# Reading changes in a nanobody against a coiled-coil protein

The target, a coiled coil domain-containing protein from a Gammaproteobacteria bacterium: MSDDKTTLEELIEALSRERDELRVQLQLAKQEMRDKWEPLEDKWGSVESRMRSLGDVTSDAGKEVLAASKVLLDEIGDAYKDIWKEIRRS

The starting binder, a 126-residue nanobody: EVQLVESGGGLVQPGGSLRLSCAASGRTFSLISMAWFRQAPGQEREFVAGINGDGSSTLYADSVRGRFTNSRDNSKNTLYLQMNSLRAEDTAVYYCAALDVIFIILLRRPDKIDYWGQGTLVTVSS

Here is the predicted structure of the unmutated complex.
């Protein structure tokens, strides 16, 4: 495995573009979908905060930050999939 | 439902190149994200490359970055993997995978994939 921080930054960039694309779709969606969206913005804030405080990525503390950030990104991704599929169904 | 059919596998010498294709049917192709996975004997399927619905974003496993190029032609409903500088450890059955969203982030997780192809064998041998 190469640099875990670099890999995480690539996932954050990818997910950020997905966030922007989904936000456009939400303009036409029911309020229920927008309500599901709002808590995910808090999770983004958490990812940004953890990445801003990231120090030595090989340390135990750095590894914990990377792991927690990956969990949050996975949760956001799962939620984006659910929102997208619901918008497409309606 | 999406159906995926891989082609282009074969035997190649180390340092050689192959181009894999995956023909997709059953849905509007630009509305699905696509990935390549591979599986060597006795191992679990591993992510190789992913691409979002319009092809504007790609992700690669560290082991293939710089050597493999993932692309898609939405007018032909086809996903491609250009594999250069092949090594013995690239020997595997390669699977086309699809996720029923345009997003790329979940493509790395085989448990989240909606559709799988049947696979095409790539053998890298001197």
């Amino acid at each position: 495995m190469s640099d875990d921080k670099t890999t995480l930054e690539e996932l954050i960039e990818a997910l950020s573009r997905e966030r922007d694309e989904l936000r456009v779709q939400l303009q036409l969606a029911k309020q229920e979908m927008r309500d599901k969206w709002e808590p995910l913005e808090d999770k983004w804030g958490s990812v940004e905060s953890r990445m801003r405080s990231l120090g030595d990525v090989t340390s135990d503390a750095g590894k914990e930050v990377l792991a927690a950030s990956k969990v949050l990104l996975d949760e956001i991704g799962d939620a984006y999939k659910d929102i997208w599929k619901e918008i497409r169904r309606s | 439902e999406v159906q995926l059919v891989e082609s282009g596998g074969g035997l190649v010498q180390p340092g050689g190149s192959l181009r894999l294709s995956c023909a997709a049917s059953g849905r509007t192709f630009s509305l699905i994200s696509m990935a390549w996975f591979r599986q060597a004997p006795g191992q679990e399927r591993e992510f190789v490359a992913g691409i979002n619905g319009d092809g504007s974003s790609t992700l690669y496993a560290d082991s293939v970055r710089g050597r493999f190029t993932n692309s898609r032609d939405n007018s032909k409903n086809t996903l491609y993997l250009q594999m250069n500088s092949l090594r013995a450890e690239d020997t595997a059955v390669y699977y086309c995978a699809a996720l029923d969203v345009i997003f790329i982030i979940l493509l790395r997780r085989p448990d989240k994939i909606d559709y799988w192809g049947q696979g095409t064998l790539v053998t890298v041998s001197s």

The site is mostly helical and spans two stretches of the target, S2 to E21 and K70 to K85. It mixes nonpolar residues, including L11, L15, L73 and W84, with charged ones, including E18, D74, D78 and K81.

Every structure and binding effect here is inferred by computation, not observed. Numbering runs sequentially along each chain, without an antibody scheme. Each mutant is made from and compared with the reference, the best design up to that point. Changes are always in the binder, whose binding loops are CDR1, CDR2 and CDR3.

## 1. S57D and L106T

The starting binder has no reliable pose, so neither S57 in CDR2 nor L106 in CDR3 has known partners. Would S57D with L106T compromise its hold? Yes, the predicted hold weakens, and the reference stays. The mutant cannot be placed reliably either, so contacts offer no explanation.

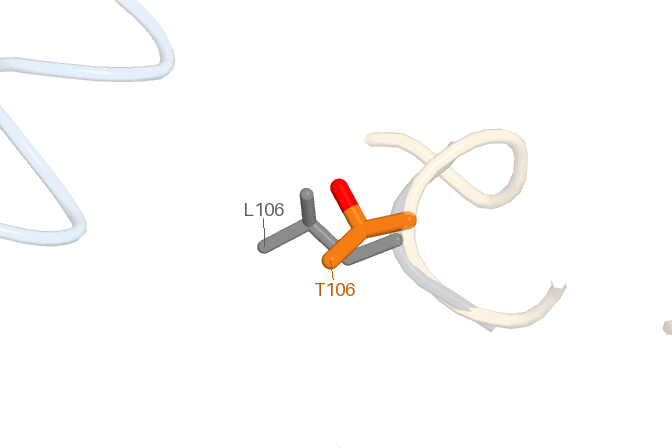
L106T, with the old binder laid onto the new pose, the old side chain gray and the new one orange; target residues, blue in these close-ups, are too distant to be drawn here. Throughout, dashed lines are the polar contacts of just the one model drawn; the text follows the consensus of the predictions, so the two can differ.

## 2. I105F

I105, in CDR3, also lacks known partners. After I105F, how well is the binder predicted to bind? Better than before, and this mutant becomes the reference.

A credible pose emerges. F105 nestles against the target's L11, L15, L73, D74 and G77, and its backbone hydrogen-bonds to E18. The broad ring plausibly fills a largely nonpolar hollow, helped by glycine's lack of a side chain.

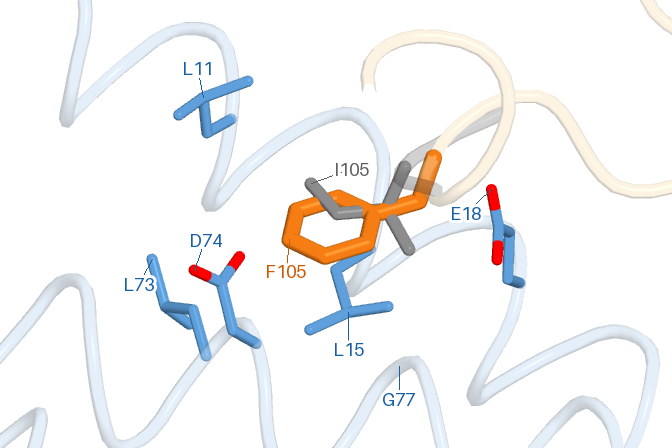
I105F with target residues L11, L15, E18, L73, D74 and G77.

## 3. I104V

I104, in CDR3, hydrogen-bonds through its backbone to the target's E18. What is the net effect of I104V? A predicted gain, which is carried forward.

V104 keeps that bond. Binder D62 gains a hydrogen bond to target T7, and binder R27 no longer sits near the like-charged target R88, though binder L99 and K112 lose interactions with target K81. A small shift in pose may underlie the gain.

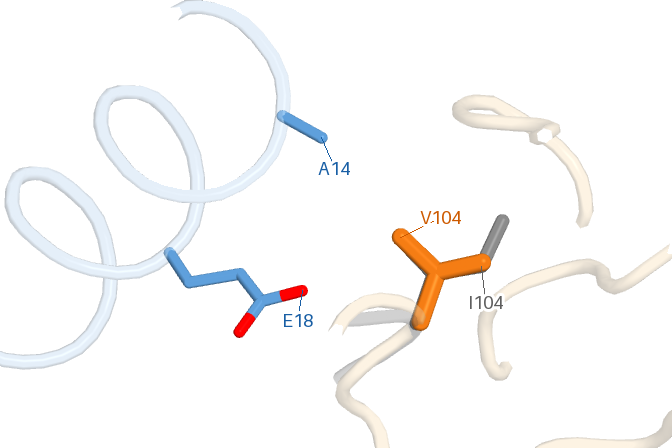
I104V with target residues A14 and E18.

## 4. D100N

D100, in CDR3, only grazes the target's K85. Is there any benefit from D100N? None: it is a large predicted liability and is dropped.

N100 still grazes K85, and binder D62 now meets target S2. Losing a negative charge near a lysine may matter, but such light contact hardly explains the size of the loss.

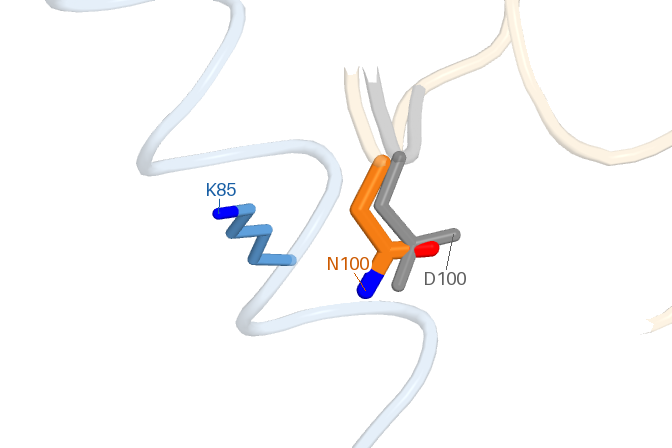
D100N with target residue K85.

## 5. L31Q

L31, in CDR1, brushes the target's R88. Would L31Q compromise the hold? Unlikely; the computed hold stays about the same, and the reference keeps leucine.

Q31 brushes target W84 instead, while binder D100 gains a salt bridge with R88. Position 31 seems peripheral enough to accept a polar side chain.

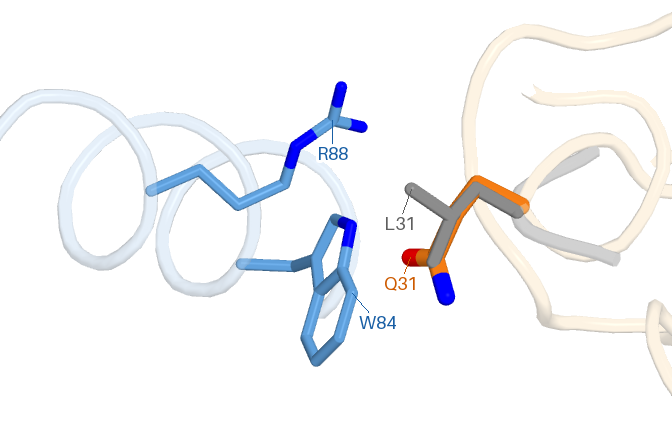
L31Q with target residues W84 and R88.

## 6. F103H

F103, in CDR3, rests against the target's E18, L22, Y80 and W84. How well is the binder expected to bind after F103H? Far less well, so F103 stays.

The mutant has no dependable pose. Histidine's smaller, more polar ring may be a poor match for the leucine and aromatic residues here.

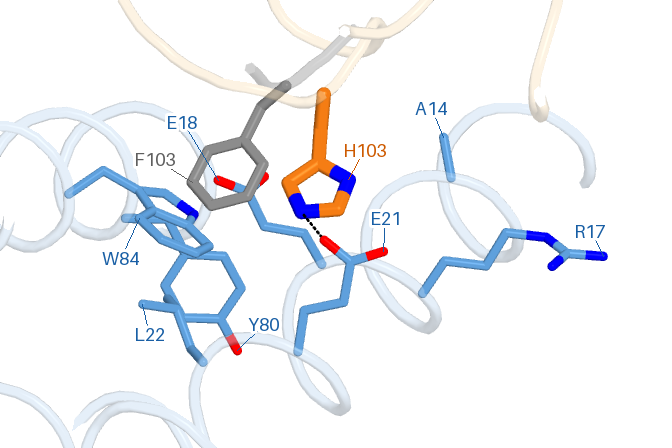
F103H with target residues A14, R17, E18, E21, L22, Y80 and W84.

## 7. R108W

R108, in CDR3, lies against the target's L11 and forms a salt bridge with D74, close to the like-charged K70. What does R108W do to binding overall? It brings a large predicted loss and is discarded.

W108 touches L11, K70 and D74 but cannot form the salt bridge. Binder R109 now pairs with D74, while F105 loses contact with D74 and L106 with target D78. Arginine's charge and reach seem hard to replace with bulk.

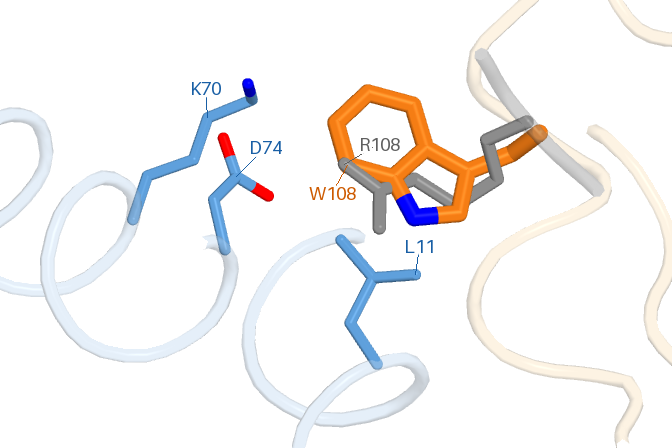
R108W with target residues L11, K70 and D74.

## 8. F105I

F105 contacts the target's L11, L15, L73, D74 and G77, with a backbone bond to E18. Now that V104 is present, does F105I offer any benefit? No, the predicted cost is large, and F105 remains.

The pose becomes uncertain again, supporting the idea that isoleucine cannot fill the hollow as the ring does.

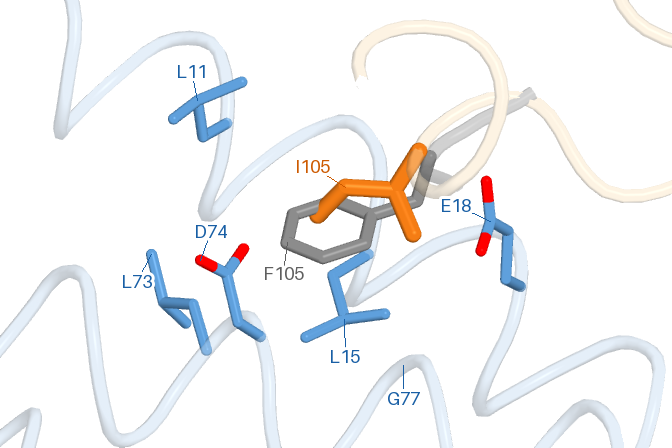
F105I with target residues L11, L15, E18, L73, D74 and G77.

## 9. L59R and D100Y

L59, in CDR2, leans on the target's L11 and A14, and D100 grazes K85. Would L59R with D100Y loosen the hold? Yes, the modelled hold loosens severely, and neither is kept.

No trustworthy pose remains. One change brings charge to a nonpolar contact and the other removes an acid near a lysine; either could be responsible.

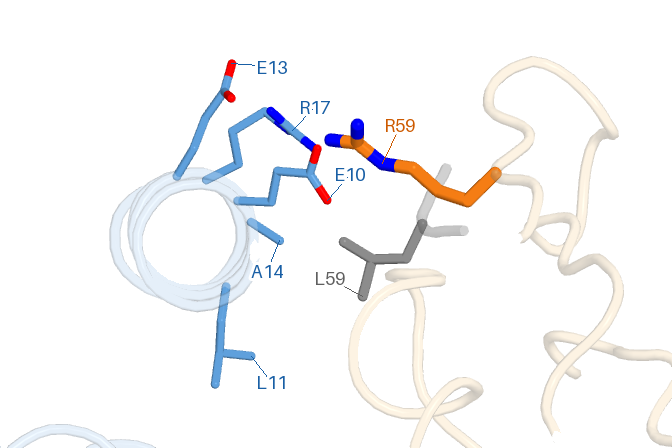
L59R with target residues E10, L11, E13, A14 and R17.

## 10. R109M

R109, in CDR3, forms a salt bridge with the target's D78. After R109M, how does the binder fare? It is predicted to bind better, making this the new reference.

M109 gives up the bridge and settles against target D74. An exposed salt bridge can be worth little, since both partners must shed water, and a flexible, neutral side chain may fit more easily beside R108.

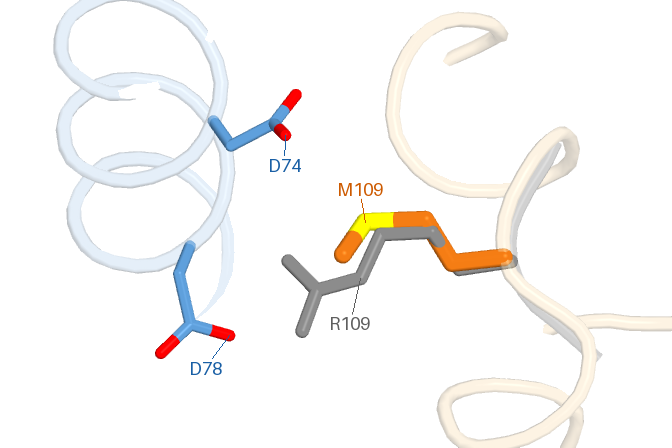
R109M with target residues D74 and D78.

## 11. F105L and L106I

F105 occupies its hollow by the target's L11, L15 and L73, while L106 lies across G77, D78 and K81. What is the net effect of F105L with L106I? A large predicted loss, so the reference stands.

The mutant cannot be positioned with confidence. Both residues remain hydrophobic, which suggests that shape matters, though their effects cannot be separated.

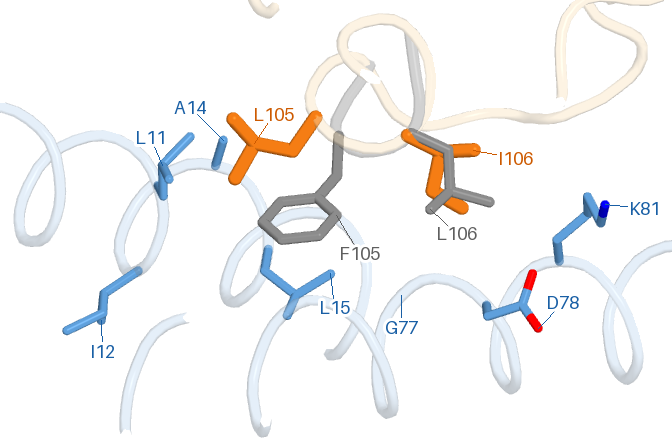
F105L and L106I, with the mutant laid onto the earlier pose, among target residues L11, I12, A14, L15, G77, D78 and K81.

## 12. F103L and F105M

F103 meets the target's E18, L22, Y80 and W84, and F105 sits in the neighboring hollow. Is anything gained from F103L with F105M? No, predicted binding falls sharply, and both rings stay.

There is no convincing pose. Flexible nonpolar chains may not reproduce the rings' flat surfaces, but the loss cannot be pinned on either change.

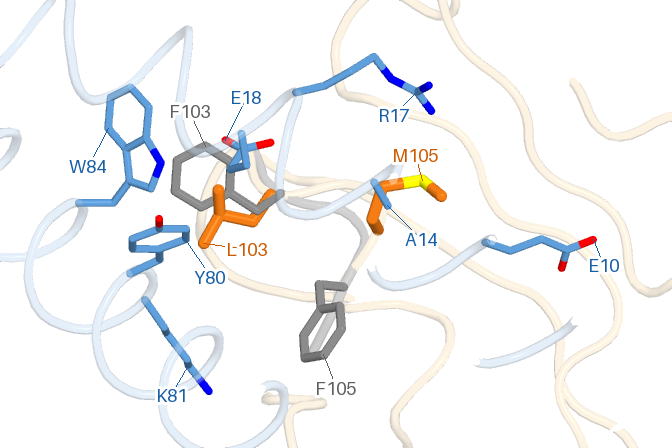
F105M and F103L with target residues E10, A14, R17, E18, Y80, K81 and W84.

## 13. F105V

F105 still bridges the target's L11 and L15 on one side and L73, D74 and G77 on the other. Would F105V compromise the hold? Yes, greatly in the prediction, and it is set aside.

The mutant finds no reliable placement. Valine is smaller even than isoleucine and presumably leaves much of the hollow empty.

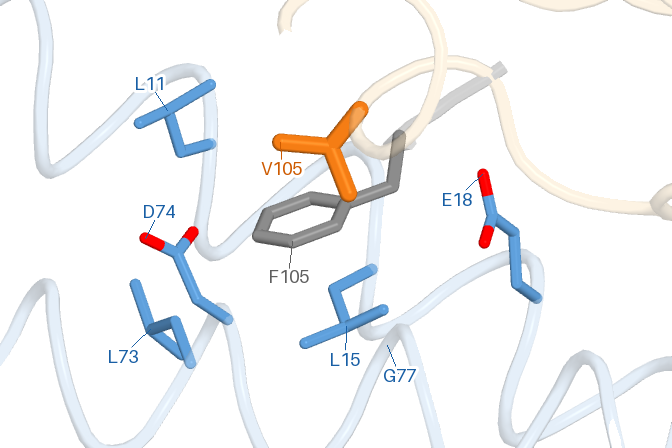
F105V, with the mutant laid onto the earlier pose, among target residues L11, L15, E18, L73, D74 and G77.

## 14. V104L

V104 bonds to the target's E18 through its backbone. How well is the binder predicted to bind after V104L? Far less well, so the reference keeps valine.

The pose turns uncertain. Leucine has the same backbone atoms, so the bond does not explain this; the loop may take a different shape in this particular sequence.

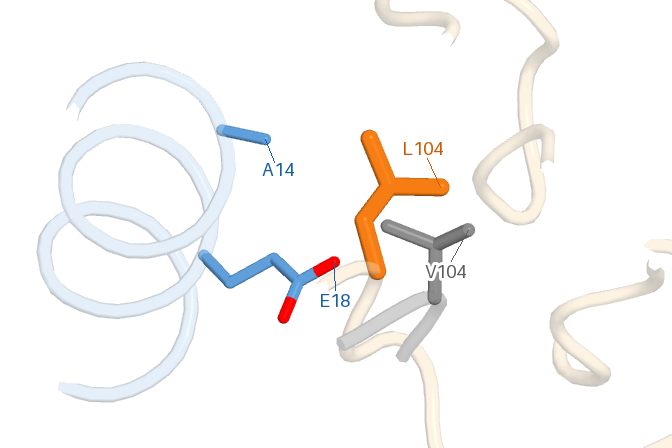
V104L with target residues A14 and E18.

## 15. L99K

L99, in CDR3, makes only glancing contact with the target's K81. What net effect does L99K have? A large predicted loss, and L99 is retained.

No dependable pose is found. The new lysine might repel K81, or leucine might be supporting the loop from within.

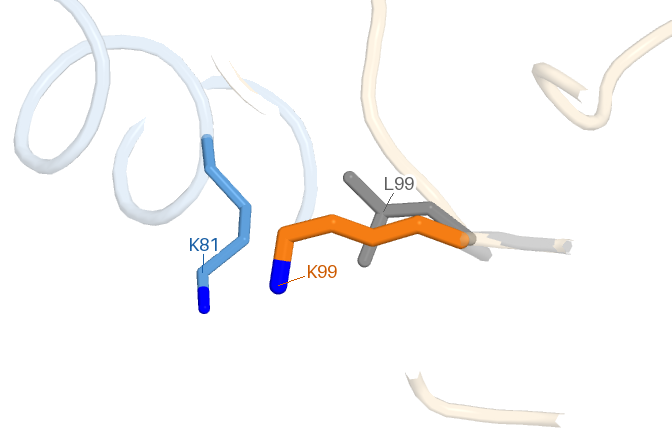
L99K, with the mutant laid onto the earlier pose, beside target residue K81.

## 16. R108Q

R108 touches the target's L11 and pairs with D74, near K70. Does R108Q bring any benefit? None; it is a heavy predicted liability and is not kept.

Q108 makes no consistent contact with the target. Binder S57 loses its hydrogen bond to target R17, while binder D114 gains a salt bridge with target K81. As with tryptophan, losing the charge that pairs with D74 is a likely cause.

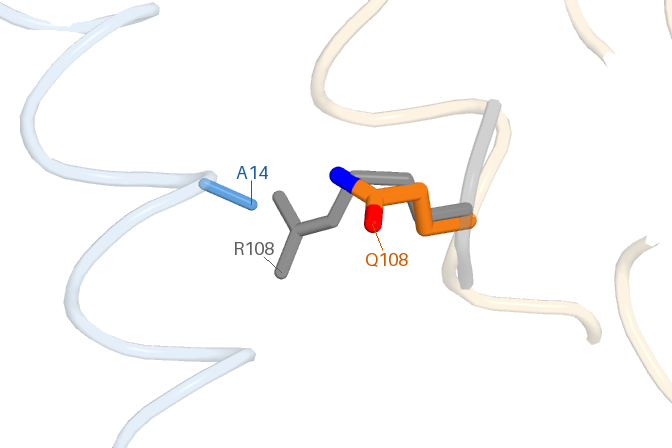
R108Q, with the old binder laid onto the new pose, near target residue A14.

## 17. L59I and I102Y

L59 contacts the target's L11 and A14, and I102, in CDR3, rests on W84. Would L59I with I102Y weaken the hold? Yes, the computed hold weakens by a lot, and both are dropped.

The mutant lacks a credible pose. Altered branching at 59 or extra bulk at 102 could spoil the fit.

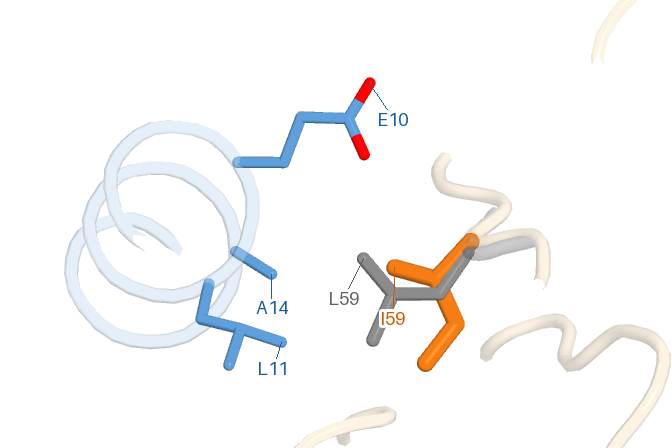
L59I with target residues E10, L11 and A14.

## 18. V101Y and V104L

V101, in CDR3, touches the target's K81, W84 and K85, and V104 makes its backbone bond to E18. After V101Y with V104L, how well is the binder expected to bind? Better than before, and both changes are carried forward.

Y101 lies against K81 and W84 and hydrogen-bonds to the backbone of K81, while L104 keeps the E18 bond. Binder L59 loses contact with target A14, and F103 with L22 and Y80. Since V104L alone fared badly, tyrosine plausibly supplies an anchor that lets the loop accommodate leucine, although V101Y is never tested alone.

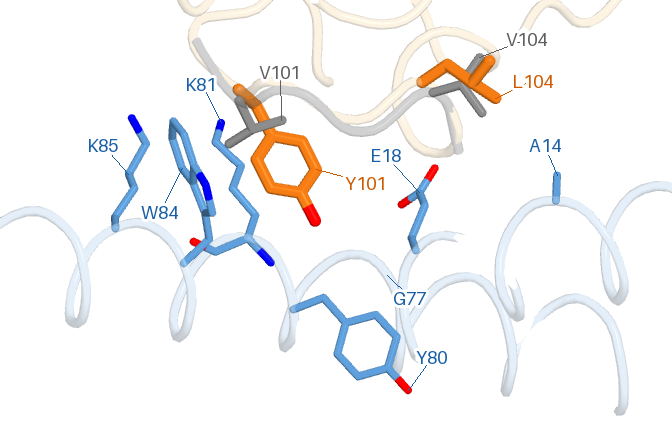
V101Y and V104L with target residues A14, E18, G77, Y80, K81, W84 and K85.

## What this target wants

The best design overall is mutant 18: EVQLVESGGGLVQPGGSLRLSCAASGRTFSLISMAWFRQAPGQEREFVAGINGDGSSTLYADSVRGRFTNSRDNSKNTLYLQMNSLRAEDTAVYYCAALDYIFLFLLRMPDKIDYWGQGTLVTVSS

It differs from the start by V101Y, I104L, I105F and R109M. Its predicted binding is far better, and its modelled interface is confident.

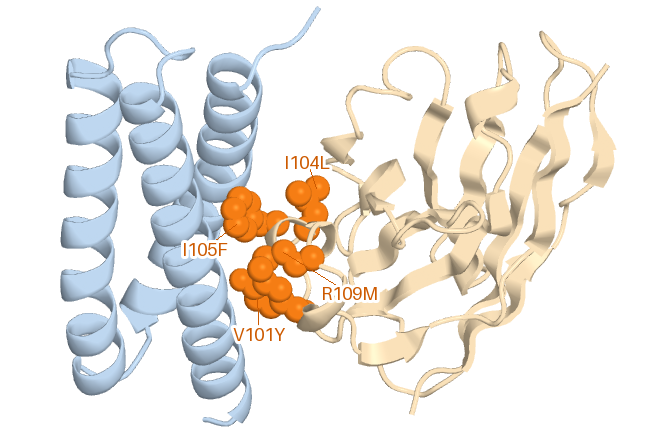
The final complex, with the target pale blue, the binder pale orange and side chains that differ from the start as orange spheres.

The predictions favor an interface carried by CDR3. Its clearest need is phenylalanine at 105, against the target's L11, L15, L73 and G77. They also favor keeping F103, now beside target E18 and E21, and the backbone bonds from 104 and 105 to E18. Leucine at 104 is favored only alongside Y101, which meets target K81 and W84.

Charge is favored selectively: arginine at 108 for target D74 and aspartate at 100 for K85, but neutral methionine at 109. In the final model, binder K112 pairs with target D78, framework R65 pairs with E10, and S57 hydrogen-bonds to R17. The binder's L59, I102 and L106 add nonpolar contacts, though each is changed only as part of a pair.

The predictions disfavor smaller, nonaromatic side chains at 105, histidine at 103, lysine at 99, and removing the charge at 100 or 108.